The binder covers a largely helical surface of a GntR family transcriptional regulator from Alphaproteobacteria, shown here as a sequence that may be only one domain. One side of this surface is rich in basic residues, the other offers leucine, methionine and phenylalanine, and aromatic and aliphatic side chains lie between them.

Target sequence: MPSPTLSLHDIADFPVVRFRSVAADSGYGPAWCAEMDALIEGGARFVLIYPKAERDETHEDRKVRGAWLKQNKDRLAKVCLGLIVVESDAARRAELEAMLPNLVRAFGTPQVATGSMDEAQVLARRLLAGEALDVV

Starting binder, an 86-residue miniprotein: MDFEEFERLLEELKDARDRGDRRAAERALRRLLRMARGYPELEEPLRIIRRMIRRGFFFSNPNFPILDWALIHLEEAYEEVARRRG

All structures and outcomes below come from computational prediction, and none has been tested experimentally. Each mutant is made from, and compared with, the best design so far, called the template. Replacements are always in the binder.

## Mutant 1: position 18

D18→W replaces an aspartate in helix 1 that lies against target H59 and K63, with a backbone hydrogen bond to H59. Predicted affinity is higher, and the mutant becomes the template. W18 packs against target R62 and K63, and the backbone bond moves to R62. The broad indole ring probably suits the long aliphatic stems of these basic residues.

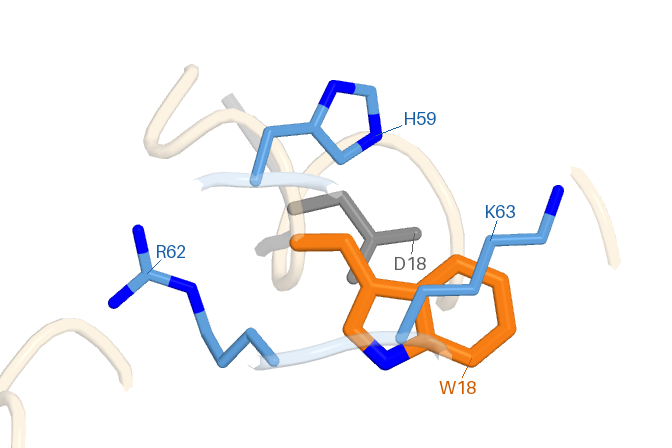
D18→W beside target H59, R62 and K63, with the old side chain gray, the new one orange and the target's residues blue. Dashes in these pictures mark polar contacts in a single prediction; the description keeps to bonds found in a majority of the models.

## Mutant 2: position 64

Loop residue F64 sits among target W32, Y50, L69 and L83. The replacement F64→N is predicted to be deleterious and is dropped. The asparagine touches only target V85, which suggests that a small polar amide cannot stand in for a phenyl ring in this hydrophobic pocket.

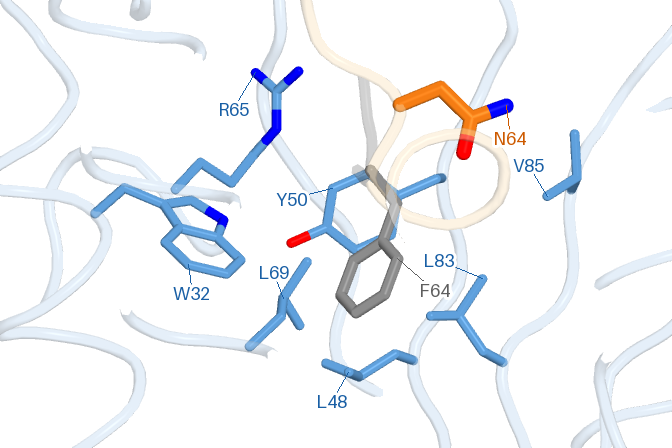
F64→N amid target W32, Y50, L69, L83 and V85.

## Mutant 3: positions 17 and 63

R17→Y removes an arginine pressed against the like charge of target R62. N63→P alters a loop residue touching target F19, Y50 and A53. Together they are expected to help, and both are kept. Y17 hydrogen-bonds to target R65, while P63 meets target F19, Y28, W32 and Y50 and retains a backbone bond to R65. Relief of repulsion and proline's fit against aromatic rings may both contribute.

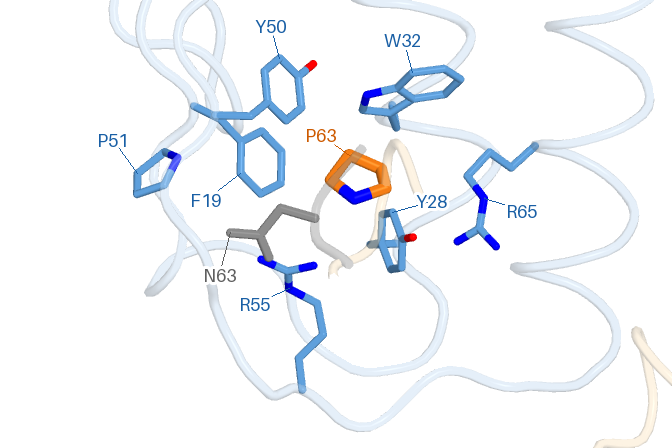
N63→P with target F19, Y28, W32, Y50 and R65.

## Mutant 4: positions 48, 62 and 73

I48→F in helix 3, P62→G in the loop and H73→W in helix 4 change residues that touch target N102, E57 and A106, respectively. Predicted affinity is essentially unchanged, so the template stays. F48 adds target M99 and L103, and W73 adds N102, but G62 only grazes the surface and binder M52 and I66 each give up some packing. Gains and losses may cancel.

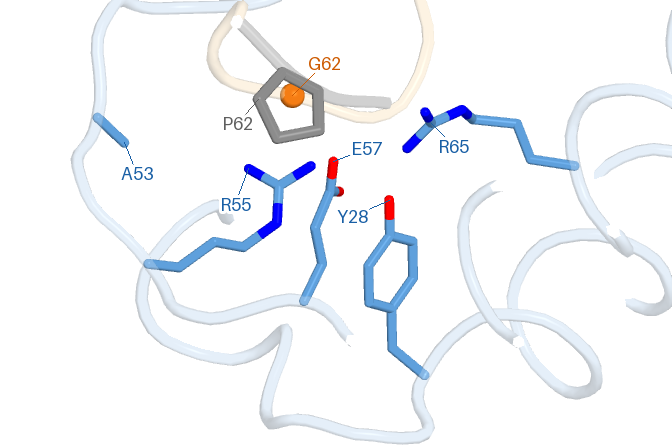
P62→G near target Y28, R55, E57 and R65.

## Mutant 5: positions 20, 48, 55 and 60

This mutant combines G20→K, I48→F, R55→P and S60→P. In the template, G20 skims target R62, I48 touches N102, R55 makes a backbone hydrogen bond to R92, and S60 has no lasting partner. The result is expected to be a stronger binder and becomes the template.

The binder settles in a shifted position. K20 bonds to the backbone of target E57 and lies along R62 despite their like charges. F48 meets target M99 and L103, P60 makes a backbone bond to R62, and P55 has no stable contact. Binder D15 gains a hydrogen bond to target H59, and binder R51 a salt bridge to E95. The prolines may stiffen the loop, but no single replacement can be credited.

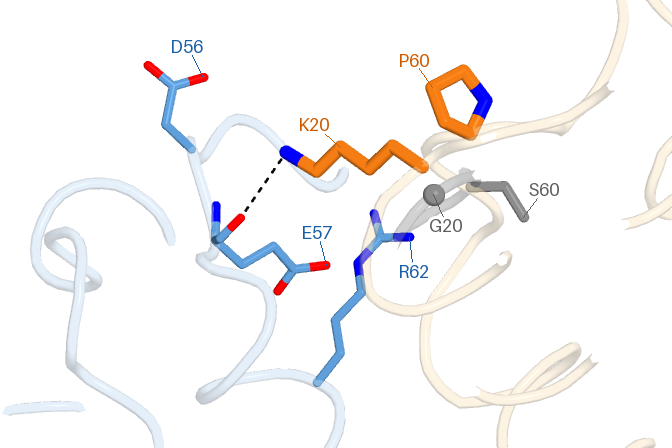
G20→K and S60→P with target D56, E57 and R62.

## Mutant 6: positions 20, 64, 66 and 69

K20→S and F64→N are joined by I66→P and W69→I in helix 4. K20 engages target E57 and R62, and F64 contacts W32, Y50, R65 and L69. I66 rests on target L96, L100 and L103, and W69 on K73, L103 and F107. Predicted affinity is much lower, and the set is discarded.

S20 hydrogen-bonds to target R62, N64 hardly reaches R65, P66 touches V85 and L96, and I69 retains L103 and F107. Lost hydrophobic packing is a plausible cause, particularly as F64→N is already unfavorable alone.

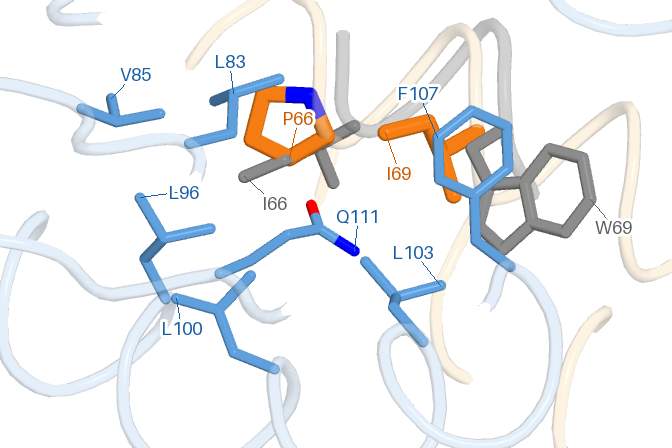
W69→I and I66→P among target V85, L96, L100, L103 and F107.

## Mutant 7: positions 57, 61, 70 and 75

The replacements are F57→Y, N61→T, A70→D and E75→K. F57 lies on target A91, R92 and E95, N61 hydrogen-bonds to R62, A70 brushes L103, and E75 pairs with K70. The combination is predicted to be strongly deleterious and is rejected. No reliable binding arrangement emerges, so new contacts cannot be described. A lysine facing target K70 and an aspartate near L103 are both chemically suspect.

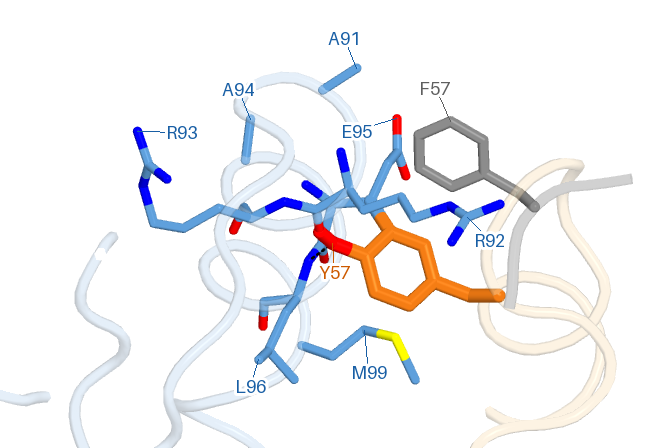
F57→Y near target A91, R92, E95 and L96.

## Mutant 8: positions 15, 66, 68 and 72

D15→E alters the partner of target H59, and D68→N neutralizes the partner of R65. I66→M changes the residue on target L96, L100 and L103, and I72→E the one on L69 and K70. These are expected to hurt greatly, and none is kept. The binder shifts, leaving E15 without a steady partner, M66 on target L103 and F107, N68 on R62 and E72 on A67. Losing the salt bridge while charging a hydrophobic position may explain the decline.

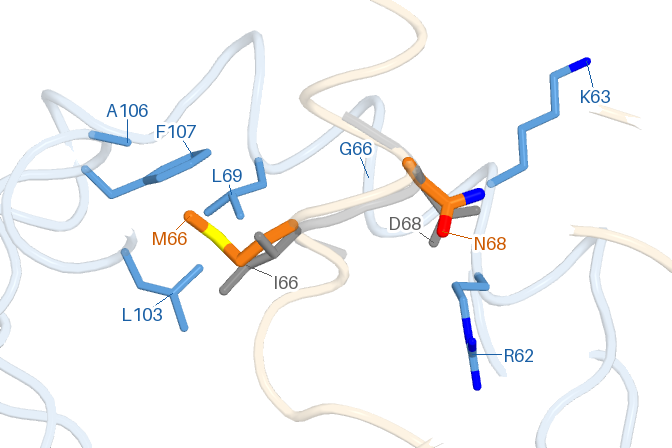
I66→M and D68→N with target R62, L103 and F107, the old binder laid onto the new pose.

## Mutant 9: positions 75 and 76

E75→D and E76→Y replace helix 4 glutamates that form salt bridges with target K70 and K73, respectively. A far weaker binder is expected, and the template stands. D75 keeps its bridge but no longer packs against target K70, whereas Y76 trades its bridge for packing on K70, K73 and F107. These lysines may need charged partners more than extra bulk, although the two effects are not separated.

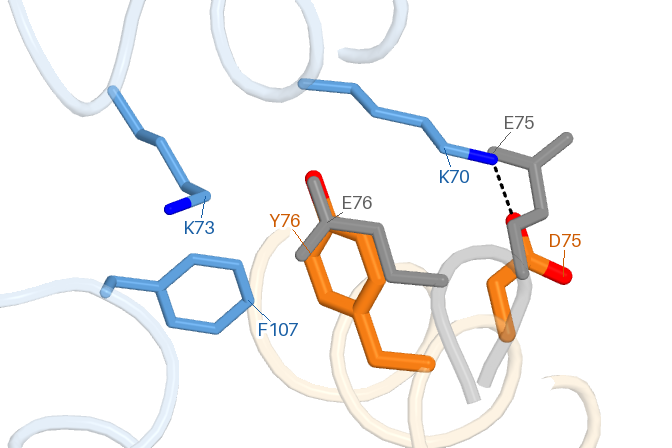
E76→Y and E75→D facing target K70, K73 and F107.

## Mutant 10: positions 57 and 72

F57→N removes the ring lying on target A91, R92 and E95, and I72→P replaces the residue against L69 and K70. Predicted affinity falls sharply, and the pair is abandoned. The complex cannot be modelled with confidence. Both changes cost nonpolar surface, and proline may also distort helix 4.

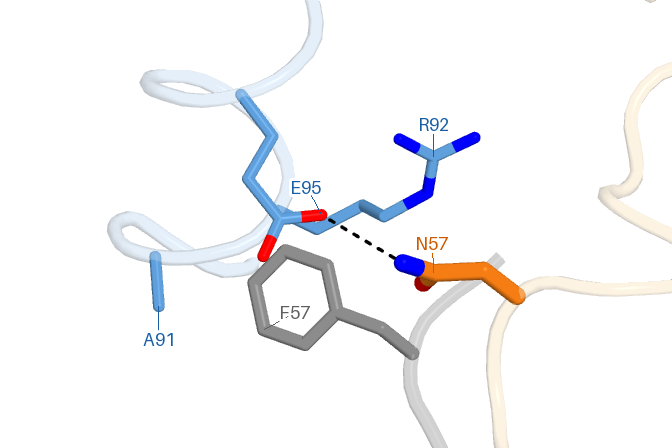
F57→N beside target A91, R92 and E95.

## Mutant 11: position 59

F59→E changes a loop residue that has no persistent contact with the target. It is expected to hurt and is not adopted. E59 is equally unengaged, so direct contacts do not explain the result. Binder D15 and F58 lose their contacts with target H59 and R92, respectively, perhaps because the phenylalanine helps hold the binder's own shape.

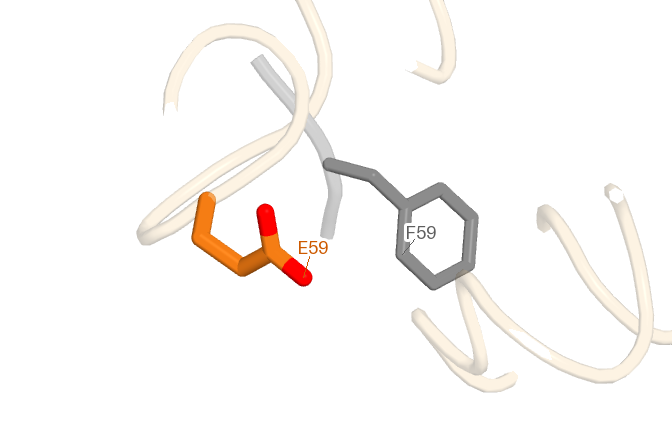
F59→E, with no target residue close enough to be drawn.

## Mutant 12: position 63

In the current template, P63 rests on target L96. With P63→W, predicted affinity is far lower, so proline stays. The tryptophan reaches target E87 as well as L96, but binder F57 loses its backbone bond to R92 and binder D15 its bond to H59. A bulky residue with a freer backbone probably unsettles the loop.

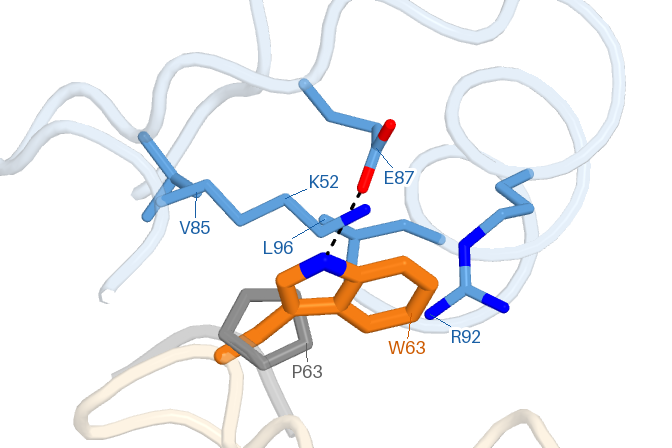
P63→W with target V85, E87, R92 and L96.

## Mutant 13: position 58

F58→W enlarges a loop ring that packs against target R92, E95 and L96. The replacement is predicted to be neutral and is not carried forward. W58 keeps these neighbors and adds target M99, suggesting that there is room for a larger ring but little to gain from it.

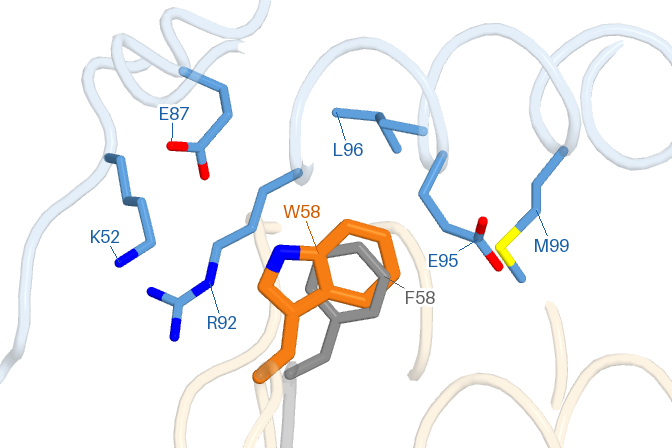
F58→W against target R92, E95, L96 and M99.

## Mutant 14: position 17

Y17→E replaces the tyrosine that packs on target R62, bonds to it through the backbone and hydrogen-bonds to R65. The mutant is expected to be a much weaker binder and is set aside. E17 does form a salt bridge with target R62, but the binder moves and its W18 leaves R62 and K63. Charge pairing apparently cannot replace the ring's packing and hydrogen bonding.

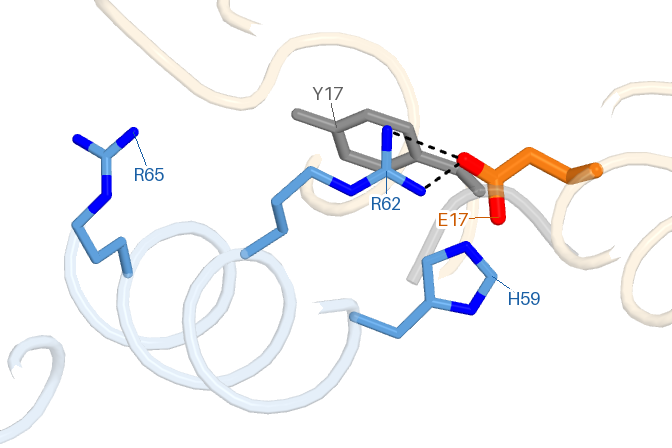
Y17→E near target H59, R62 and R65.

## Mutant 15: positions 17, 60, 64 and 66

Y17→R and P60→A alter residues bonded to target R62. F64→H changes the ring beside target W32 and Y50, and I66→E the side chain on L96, L100 and L103. The set is expected to hurt severely and is discarded. No dependable docking is found. Restoring a positive charge near target R62 and placing a carboxylate among leucines are likely liabilities.

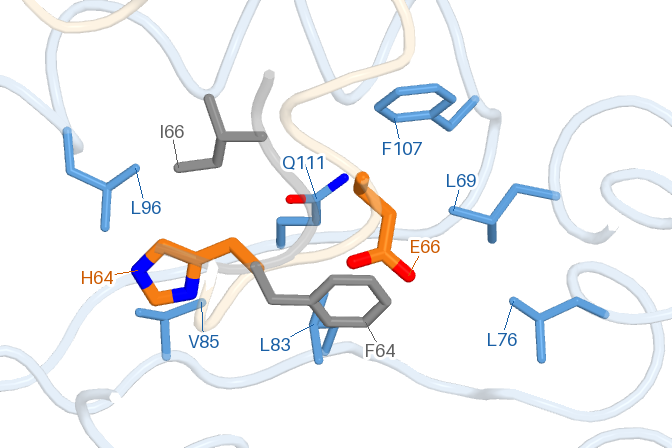
F64→H and I66→E with target L69, L83, V85, L96 and F107.

## Mutant 16: positions 58, 64, 69 and 76

Here F58→L, F64→V, W69→Y and E76→D are combined. F58 covers target R92, E95 and L96, F64 adjoins W32, Y50, R65 and L69, W69 meets K73, L103 and F107, and E76 pairs with K73. Predicted affinity is lower, and the template is retained.

L58 keeps only target L96, and V64 loses W32 and L69 while gaining target R55. Y69 touches target L69, F107 and Q111, and D76 bridges both K70 and K73. Shrinking the loop's aromatic residues may outweigh any electrostatic gain.

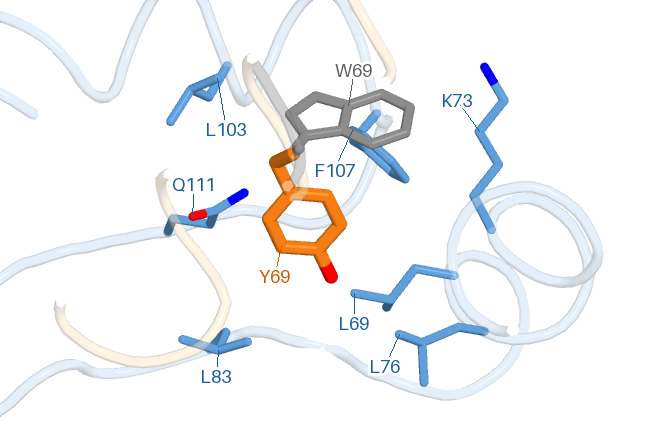
W69→Y among target L69, K73, L103, F107 and Q111.

## Mutant 17: positions 15, 48, 57 and 64

D15→E accompanies F48→L, F57→M and F64→H. D15 bonds to target H59, F48 lies on M99 and L103, F57 on A91, R92 and E95, and F64 in the pocket at W32 and Y50. The combination is predicted to be highly deleterious and is dropped. E15 and M57 make no stable contacts, H64 touches only target V85, and L48 meets M99 and N102. The loss of the loop's aromatic anchors is a likely contributor.

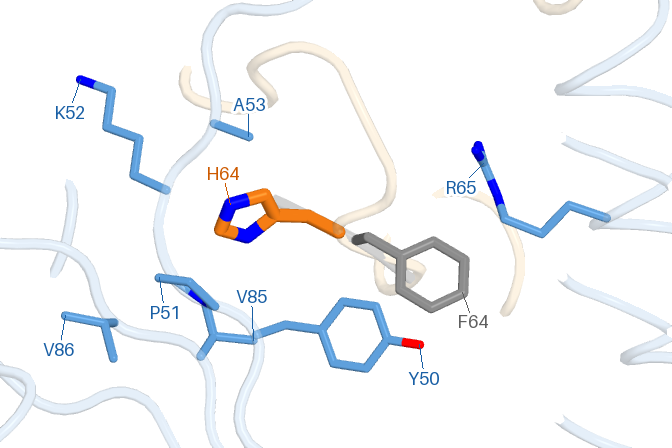
F64→H with target Y50, R65 and V85.

## Mutant 18: positions 18 and 20

W18→E removes the ring on target H59, R62 and K63, and K20→G the side chain engaging E57 and R62. Expected affinity drops steeply, so neither is kept. E18 touches target H59 and K63, much as the original aspartate does, and G20 has no steady partner. Both cease to cover target R62, which again appears to favor packing.

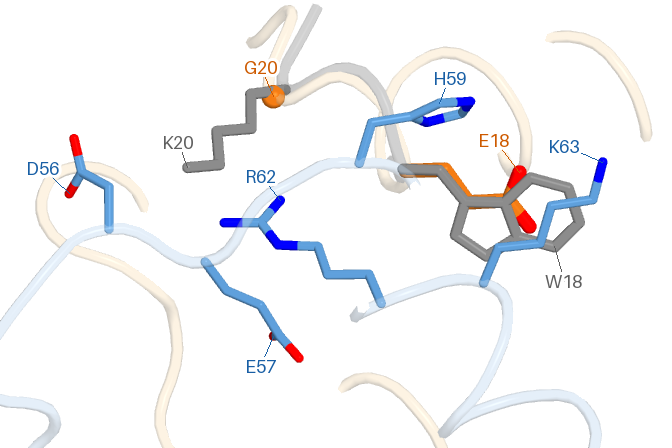
W18→E and K20→G beside target E57, H59, R62 and K63.

## Mutant 19: positions 48, 69 and 76

F48→L, W69→I and E76→D each shorten a side chain. F48 contacts target M99 and L103, W69 contacts K73, L103 and F107, and E76 pairs with K73. The combination is predicted to be beneficial and becomes the template.

L48 packs on target M99 and N102, I69 retains L103 and F107, and D76 bridges both K70 and K73. Compact hydrophobic residues seem sufficient here, and the added charge pairing may help. Each replacement also occurs in an unfavorable mutant above, where the loop's F64 is lost as well, so a combination's outcome need not reflect every member.

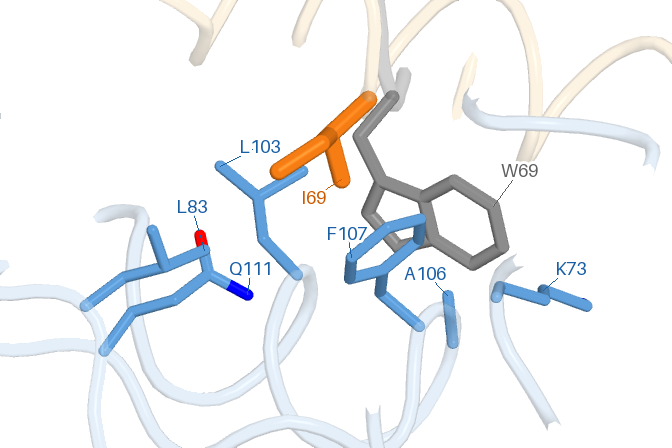
W69→I with target K73, L103, A106 and F107.

## What the predictions favor

Mutant 19 is the best design overall, with a confidently modelled interface and a predicted affinity far above that of the starting binder.

Final sequence: MDFEEFERLLEELKDAYWRKDRRAAERALRRLLRMARGYPELEEPLRLIRRMIRPGFFFPNPPFPILDIALIHLEDAYEEVARRRG

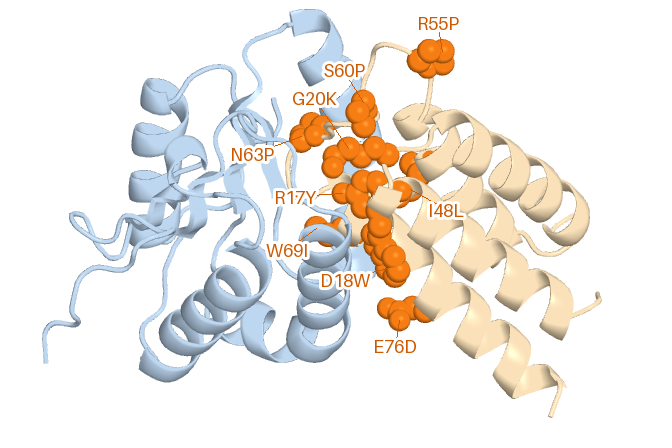
The final complex, with the target pale blue, the binder pale orange and side chains that differ from the start as orange spheres.

The predictions favor aromatic residues at binder positions 17 and 18, covering target H59, R62, K63 and R65, with D15 and K20 alongside. In the loop, they favor phenylalanine at 64 against target W32 and Y50, proline at 63, and rings at 57 and 58 over target R92 and E95. Position 58 accepts either phenylalanine or tryptophan.

Aliphatic residues at binder positions 48, 66, 69 and 72 suit the hydrophobic surface formed by target L69, L96, M99, L103 and F107. Acids at binder positions 68, 75 and 76 complement target R65, K70 and K73. Most of these helix 3 and helix 4 preferences come from combined replacements and are therefore less certain.

The clearest things to avoid are a small polar residue at binder position 64, tryptophan at 63, and acids in place of the rings at 17, 18 or 59. Even on its basic face, this target is predicted to reward close packing, and an added salt bridge may not repay the loss of a well-placed ring.